# Mutations at the interface of a nanobody and a DUF3037 protein

## The starting interface

The starting design is a 123-residue nanobody (VHH) modelled against a DUF3037 domain-containing protein from Bacteroidota. All structures and binding outcomes here are computed, and none has been checked by experiment. Residues are numbered sequentially along each chain, not by an antibody scheme.

Target: MQEKNLYEYAIIRLLPNVEREEFLNVGLILFCKHKKFIKVAFEVDENRLKAFATIDVDFIKRNLLAFQQIANADKDAGLVATFDLPSRFRWLTAMRSSMIQTSRPHPGMCADLEKTFDRIYAQLVSQMEE

Starting binder: QVKLEESGGGSVQAGGSLRLSCAASGHTIIDYAVGWFRQVPGKEREGVARILGYVNVTWYADSVRDRFTISQDNAKNTVYLQMNSLKLEDTAIYYCTLRNVFGSDGGPDYRVWGQGTQVTVSS

CDR2 lies against the target strand carrying K39, A41 and F42 and the helix carrying F117, D118 and Y121. CDR3 meets the target around V44 to N47 and V57 to K61. Binder R50 and R111 form salt bridges with the target's acidic loops, at E43, E129 and E130.

## CDR2 and CDR3 around target F42 and V44

The first step changes Y to F at position 54, F to Q at position 102 and G to T at position 107. Binder Y54 rests on target F42 and L65, F102 packs against target V44, V57, I60 and K61, and G107 grazes E46. Compared with the parent, these mutations produce much looser predicted binding. No reliable pose emerges, and the parent stays. A polar glutamine may suit the largely nonpolar patch poorly, though its effect is not isolated.

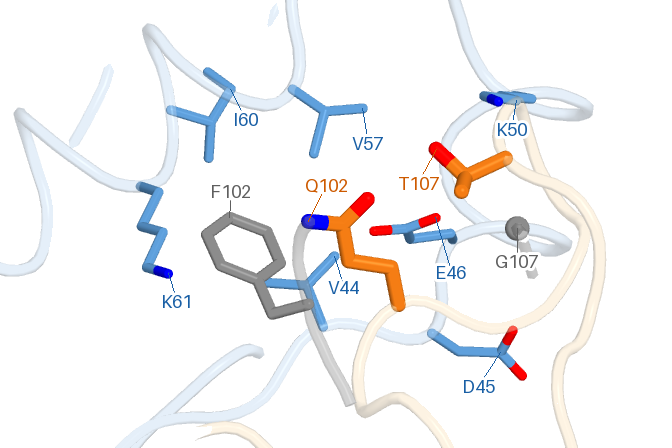
F to Q at position 102 and G to T at position 107, laid onto the parent's pose near target V44, E46, V57, I60 and K61, with old side chains gray, new ones orange and target residues blue. These views use one predicted model apiece and draw its polar contacts as dashes; only those that persist from model to model count as bonds in the text.

The next step changes V to A at position 55, F to L at position 102 and G to S at position 107. Binder V55 packs against target A41 and F42, and the other two sit as above. The modelled complex seems far more tightly bound, and this variant becomes the parent.

The backbone of A55 hydrogen-bonds to target K39, L102 packs against F42, and S107 makes no steady contact. Binder V57 and T58 add contacts with target D118, and V101 with E43, while P108 and D109 let go of the E46–N47 segment. Smaller nonpolar side chains may let both loops settle against the strand, but no single mutation can be credited.

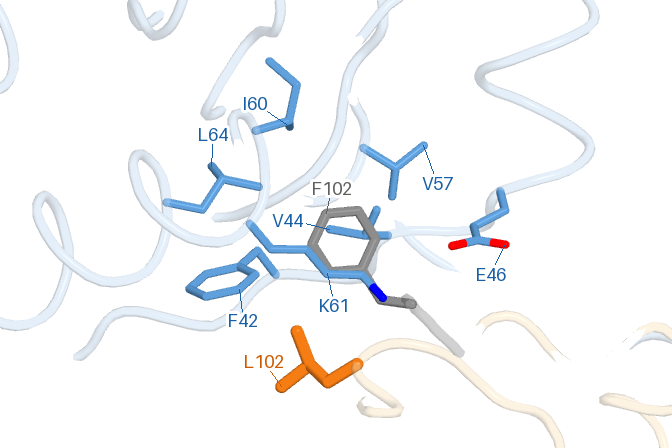
F to L at position 102, with target F42, V44, E46, V57, I60, K61 and L64.

A single mutation follows, G to V at position 53, where the glycine has no steady target contact. Predicted binding is enhanced, and V53 is carried forward. The valine makes no steady contact either, although binder Y110 now packs against target D45. The benefit is probably indirect, perhaps because valine restricts the flexibility of CDR2.

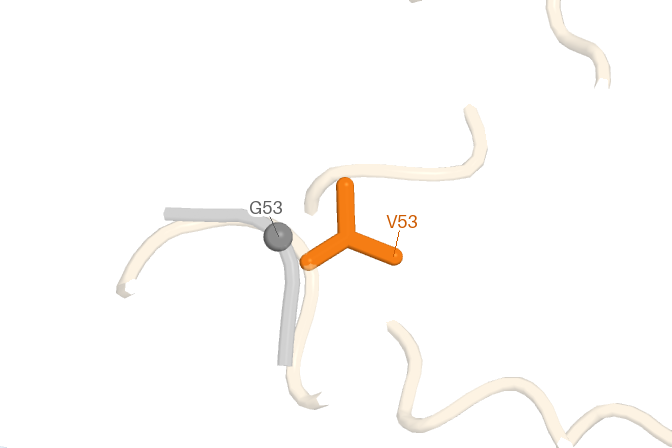
G to V at position 53, with no target residue near enough to be drawn.

The following step changes L to R at position 52, T to H at position 58 and V to W at position 101. Binder L52 lies against target E43 and Y121, T58 hydrogen-bonds to D118 through side chain and backbone, and V101 packs against E43 while pairing its backbone with V44. These mutations shift predicted binding sharply for the worse and are dropped. No dependable pose is found. All three residues grow, so crowding of a close fit is plausible.

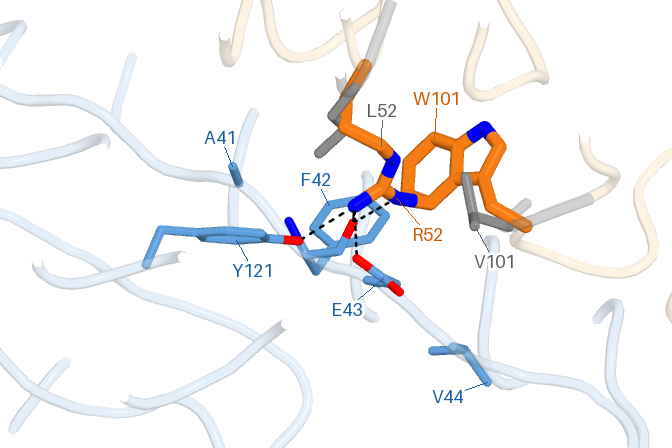
L to R at position 52 and V to W at position 101, with target A41, F42, E43, V44 and Y121.

Next, L to D at position 102 replaces the leucine resting on target F42. It produces much looser predicted binding than the parent and is discarded. The aspartate only brushes target V44 and K61. Binder R99 and Y110 lose their bonds to target D45, and F37 leaves E129. This isolated mutation suggests that the site needs nonpolar packing, which a short, charged side chain cannot supply even with a lysine nearby.

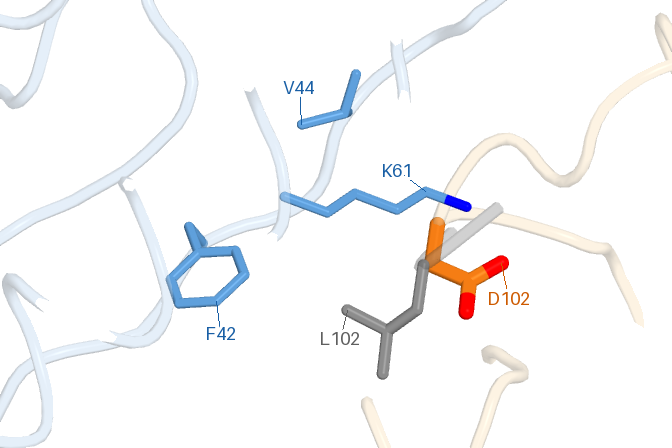
L to D at position 102, with target F42, V44 and K61.

## The F117–Y121 helix and the loops around it

This step changes V to G at position 53, V to T at position 57 and G to P at position 103. Binder V53 has no steady contact, V57 packs against target F117, D118 and Y121, and G103 lightly touches target V44, E46 and D58. The complex is predicted to be far more loosely bound, so the parent stays. Without a reliable pose, contacts offer no explanation. Undoing the helpful V53 may contribute, as may placing a hydroxyl against aromatic rings.

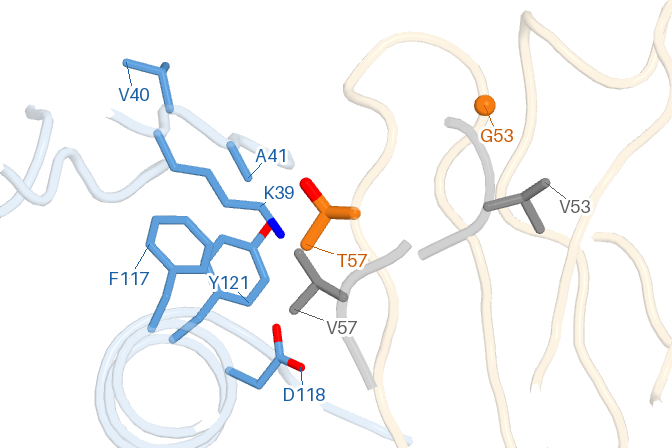
V to T at position 57 and V to G at position 53, with target K39, V40, A41, F117, D118 and Y121.

The mutation V to I at position 57 adds one carbon to the side chain on that same helix. Predicted binding is greatly reduced, and valine is retained. Isoleucine touches the same three target residues, and binder R50 and R99 gain hydrogen bonds to the Q127 backbone. However, binder L52 loses target E43, and the backbones of A55 and T58 lose their bonds to K39 and D118. The extra bulk probably pushes CDR2 out of position.

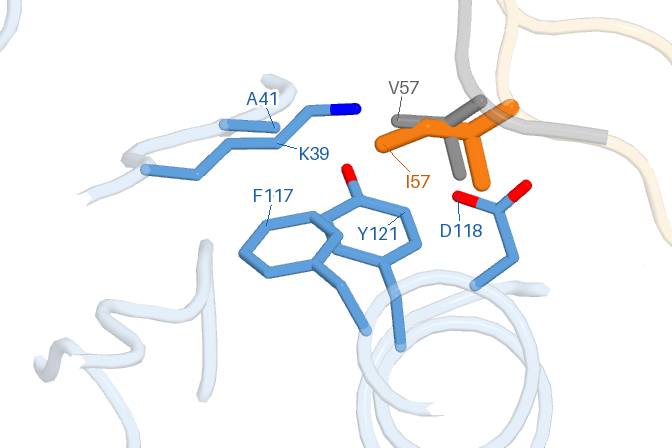
V to I at position 57, with target K39, A41, F117, D118 and Y121.

## The strand and the acidic loops

The next step changes A to N at position 55, G to P at position 103 and Y to D at position 110. Binder A55 bonds to target K39 through its backbone, G103 makes only glancing contacts, and Y110 hydrogen-bonds to D45 and packs against D45 and N47. The set shifts predicted binding very unfavorably and is not kept.

N55 keeps the K39 bond and adds one to the target V40 backbone, and P103 packs against K61, R62 and L65. D110 has no steady contact, and binder R99 loses its salt bridge to E129. Replacing a well-packed ring with an acid near target D45 is a plausible cause, though untested alone.

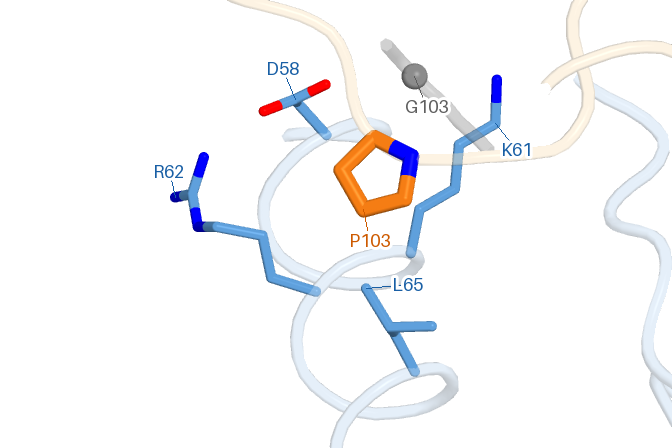
G to P at position 103, with the parent laid onto the new pose beside target D58, K61, R62 and L65.

Another step changes Y to N at position 54, V to T at position 57 and R to K at position 99. Binder Y54 hydrogen-bonds to the target F42 backbone, V57 sits on the helix, and R99 forms salt bridges with E43, D45 and E129. The variant produces looser predicted binding, and the parent stands.

N54 bonds to target Q68 instead, T57 keeps the helix contacts, and K99 pairs only with D45, from which binder Y110 withdraws. The thinner network around the acidic loops may matter, but it cannot be traced to one mutation.

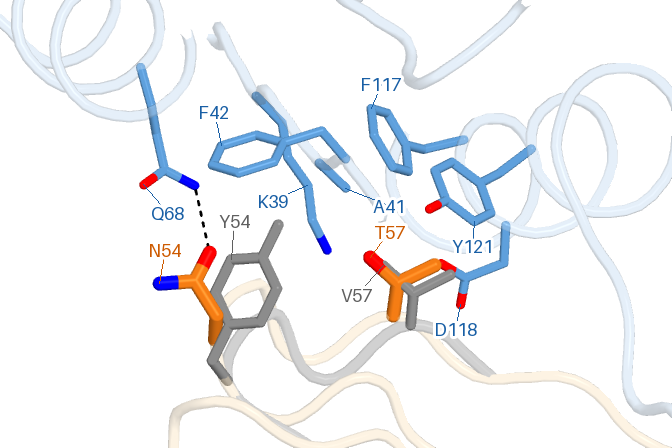
V to T at position 57 and Y to N at position 54, with target K39, A41, F42, Q68, F117, D118 and Y121.

The following step changes Y to V at position 54, N to L at position 100 and G to D at position 103. Binder Y54 bonds to the target F42 backbone, N100 grazes V44, and G103 grazes V44, E46 and D58. In the model, the complex seems far more loosely bound, and the mutations are dropped. No credible pose results. Valine has no hydroxyl to replace the tyrosine's, and target acids may repel D103.

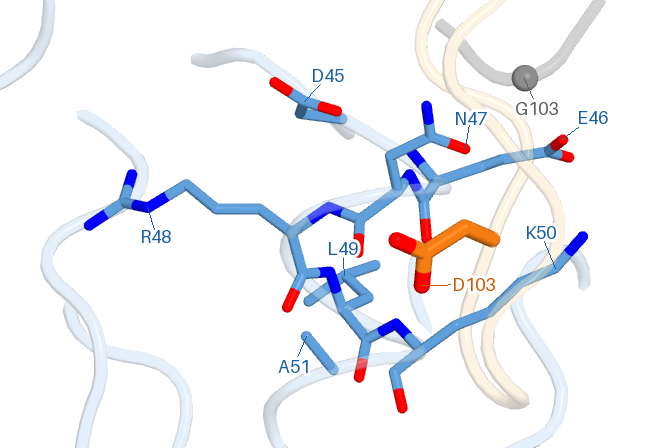
G to D at position 103, laid onto the parent's pose near target D45, E46, N47, R48 and K50.

Next come N to G at position 56, R to K at position 99 and G to P at position 103. Binder N56 just reaches target K39 and D118, R99 holds its three salt bridges, and G103 is only lightly engaged. Predicted binding is enhanced, and this variant becomes the parent.

G56 only brushes target D118, K99 keeps all three salt bridges, and P103 packs against V44 with a backbone hydrogen bond to K61. Proline may stiffen CDR3 while glycine eases the CDR2 turn. Both K99 and P103 also appear in rejected variants, so their value seems to depend on the accompanying mutations.

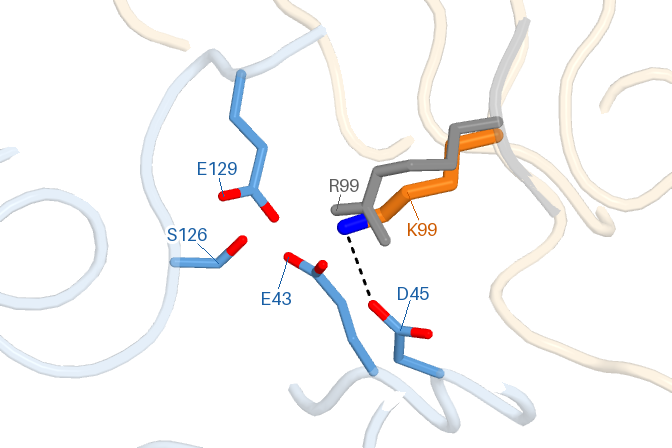
R to K at position 99, with target E43, D45, S126 and E129.

A further step changes Y to I at position 54, A to D at position 55 and Y to N at position 110. The parent's residues hydrogen-bond to target F42, K39 and D45, respectively. The mutations shift predicted binding strongly for the worse and are discarded. No trustworthy pose forms. Removing both tyrosines may cost polar anchors on both loops at once.

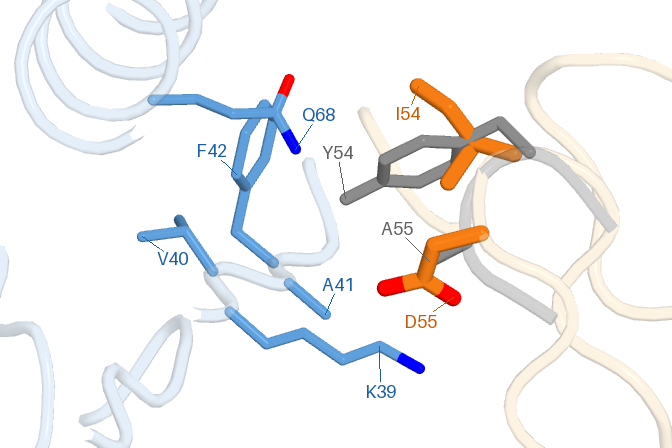
A to D at position 55 and Y to I at position 54, laid onto the parent's pose near target K39, V40, A41, F42 and Q68.

## Target E43, M128 and their surroundings

This step changes R to L at position 50, A to S at position 55 and S to E at position 104. Binder R50 forms a salt bridge with target E43 and packs against M128, A55 bonds to K39, and S104 skims D58 and K61. The variant produces much looser predicted binding, and the parent is kept.

The binder adopts a different pose, with L50 on target L79 and W91, S55 on A94 and E104 grazing F59. Losing the positive charge at position 50 may help release it from the original site.

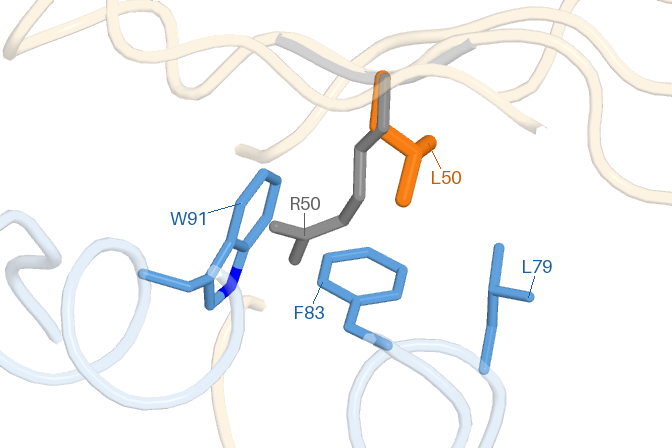
R to L at position 50, with the parent laid onto the new pose beside target L79, F83 and W91.

The next step changes R to S at position 50, G to D at position 56 and V to T at position 101. Binder R50 pairs with target E43, G56 grazes D118, and V101 lies against E43 with its backbone bonded to V44. The complex is predicted to be far more loosely bound, and the parent stays. There is no reliable pose to inspect. Removing a positive charge and adding a negative one probably suits this acidic surface badly.

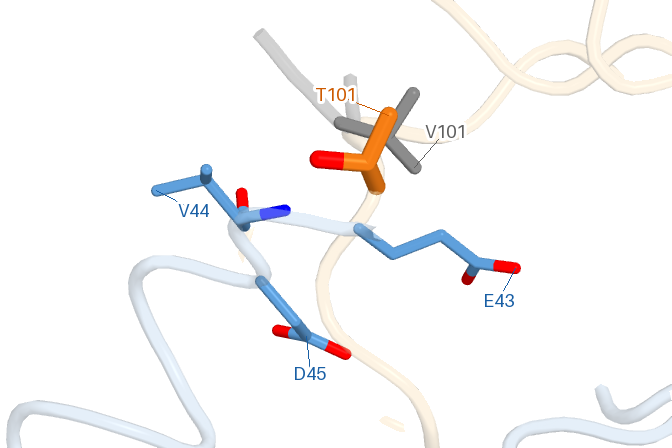
V to T at position 101, laid onto the parent's pose near target E43, V44 and D45.

Another step changes R to K at position 50, V to F at position 57 and Y to S at position 110. These binder residues contact target E43 and M128, the F117–Y121 helix, and D45 and N47, respectively. Predicted binding is greatly reduced, and the mutations are dropped.

K50 preserves the arginine's contacts, F57 packs against target A41, F117 and Y121, and S110 has no steady partner. Despite gains at binder D31 and Y54, L52 loses its packing and A55 its K39 bond. The resemblance to the I57 variant suggests crowding, perhaps compounded by losing Y110.

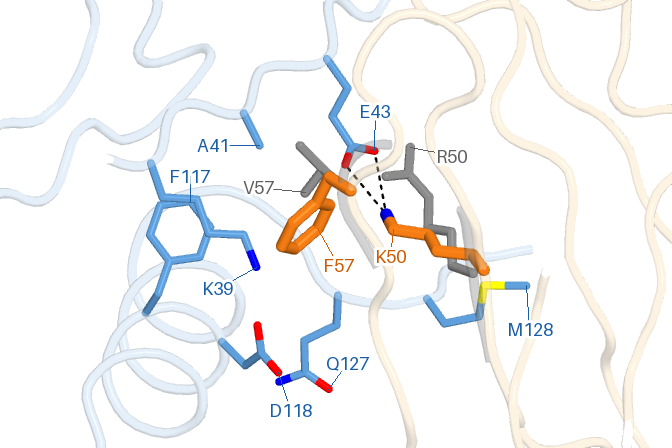
V to F at position 57 and R to K at position 50, with the parent laid onto the new pose beside target K39, A41, E43, F117, D118 and M128.

## What the target favors

The best design adds V53, A55, G56, K99, L102, P103 and S107 to the starting binder. Its interface is modelled with confidence, and its predicted binding is far better than at the start.

Best design: QVKLEESGGGSVQAGGSLRLSCAASGHTIIDYAVGWFRQVPGKEREGVARILVYAGVTWYADSVRDRFTISQDNAKNTVYLQMNSLKLEDTAIYYCTLKNVLPSDGSPDYRVWGQGTQVTVSS

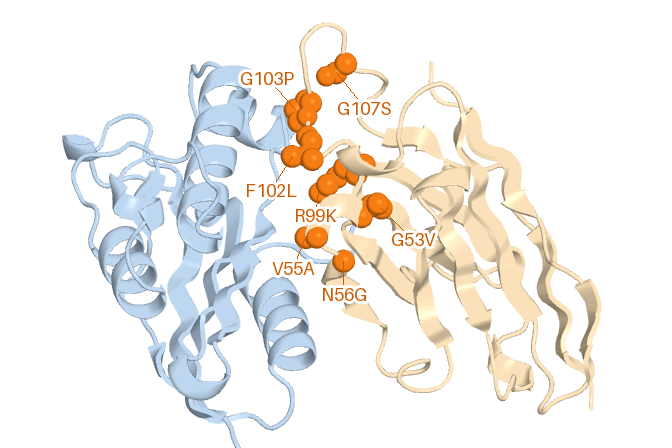
The whole complex, with the target pale blue, the binder pale orange and side chains that differ from the start as orange spheres.

The predictions favor compact nonpolar side chains in the binder: valine at 57 on target F117 and Y121, leucine at 102 on F42, and valine at 53, which seems to act indirectly. Only these three positions are tested singly.

The remaining preferences rest on combined mutations and modelled contacts. Binder positions 50 and 99 suit positive charges facing target E43, D45 and E129. Tyrosines at 54 and 110 supply hydrogen bonds to F42 and D45, and T58 bonds to D118. Small residues at 55 and 56, with L52, V101 and P103, accompany a close fit that includes backbone bonds to target K39, V44 and K61.

The predictions argue against extra bulk at binder position 57 and an acid at 102. Less directly, they disfavor removing either tyrosine, neutralizing position 50 or adding negative charge opposite the target's acidic residues.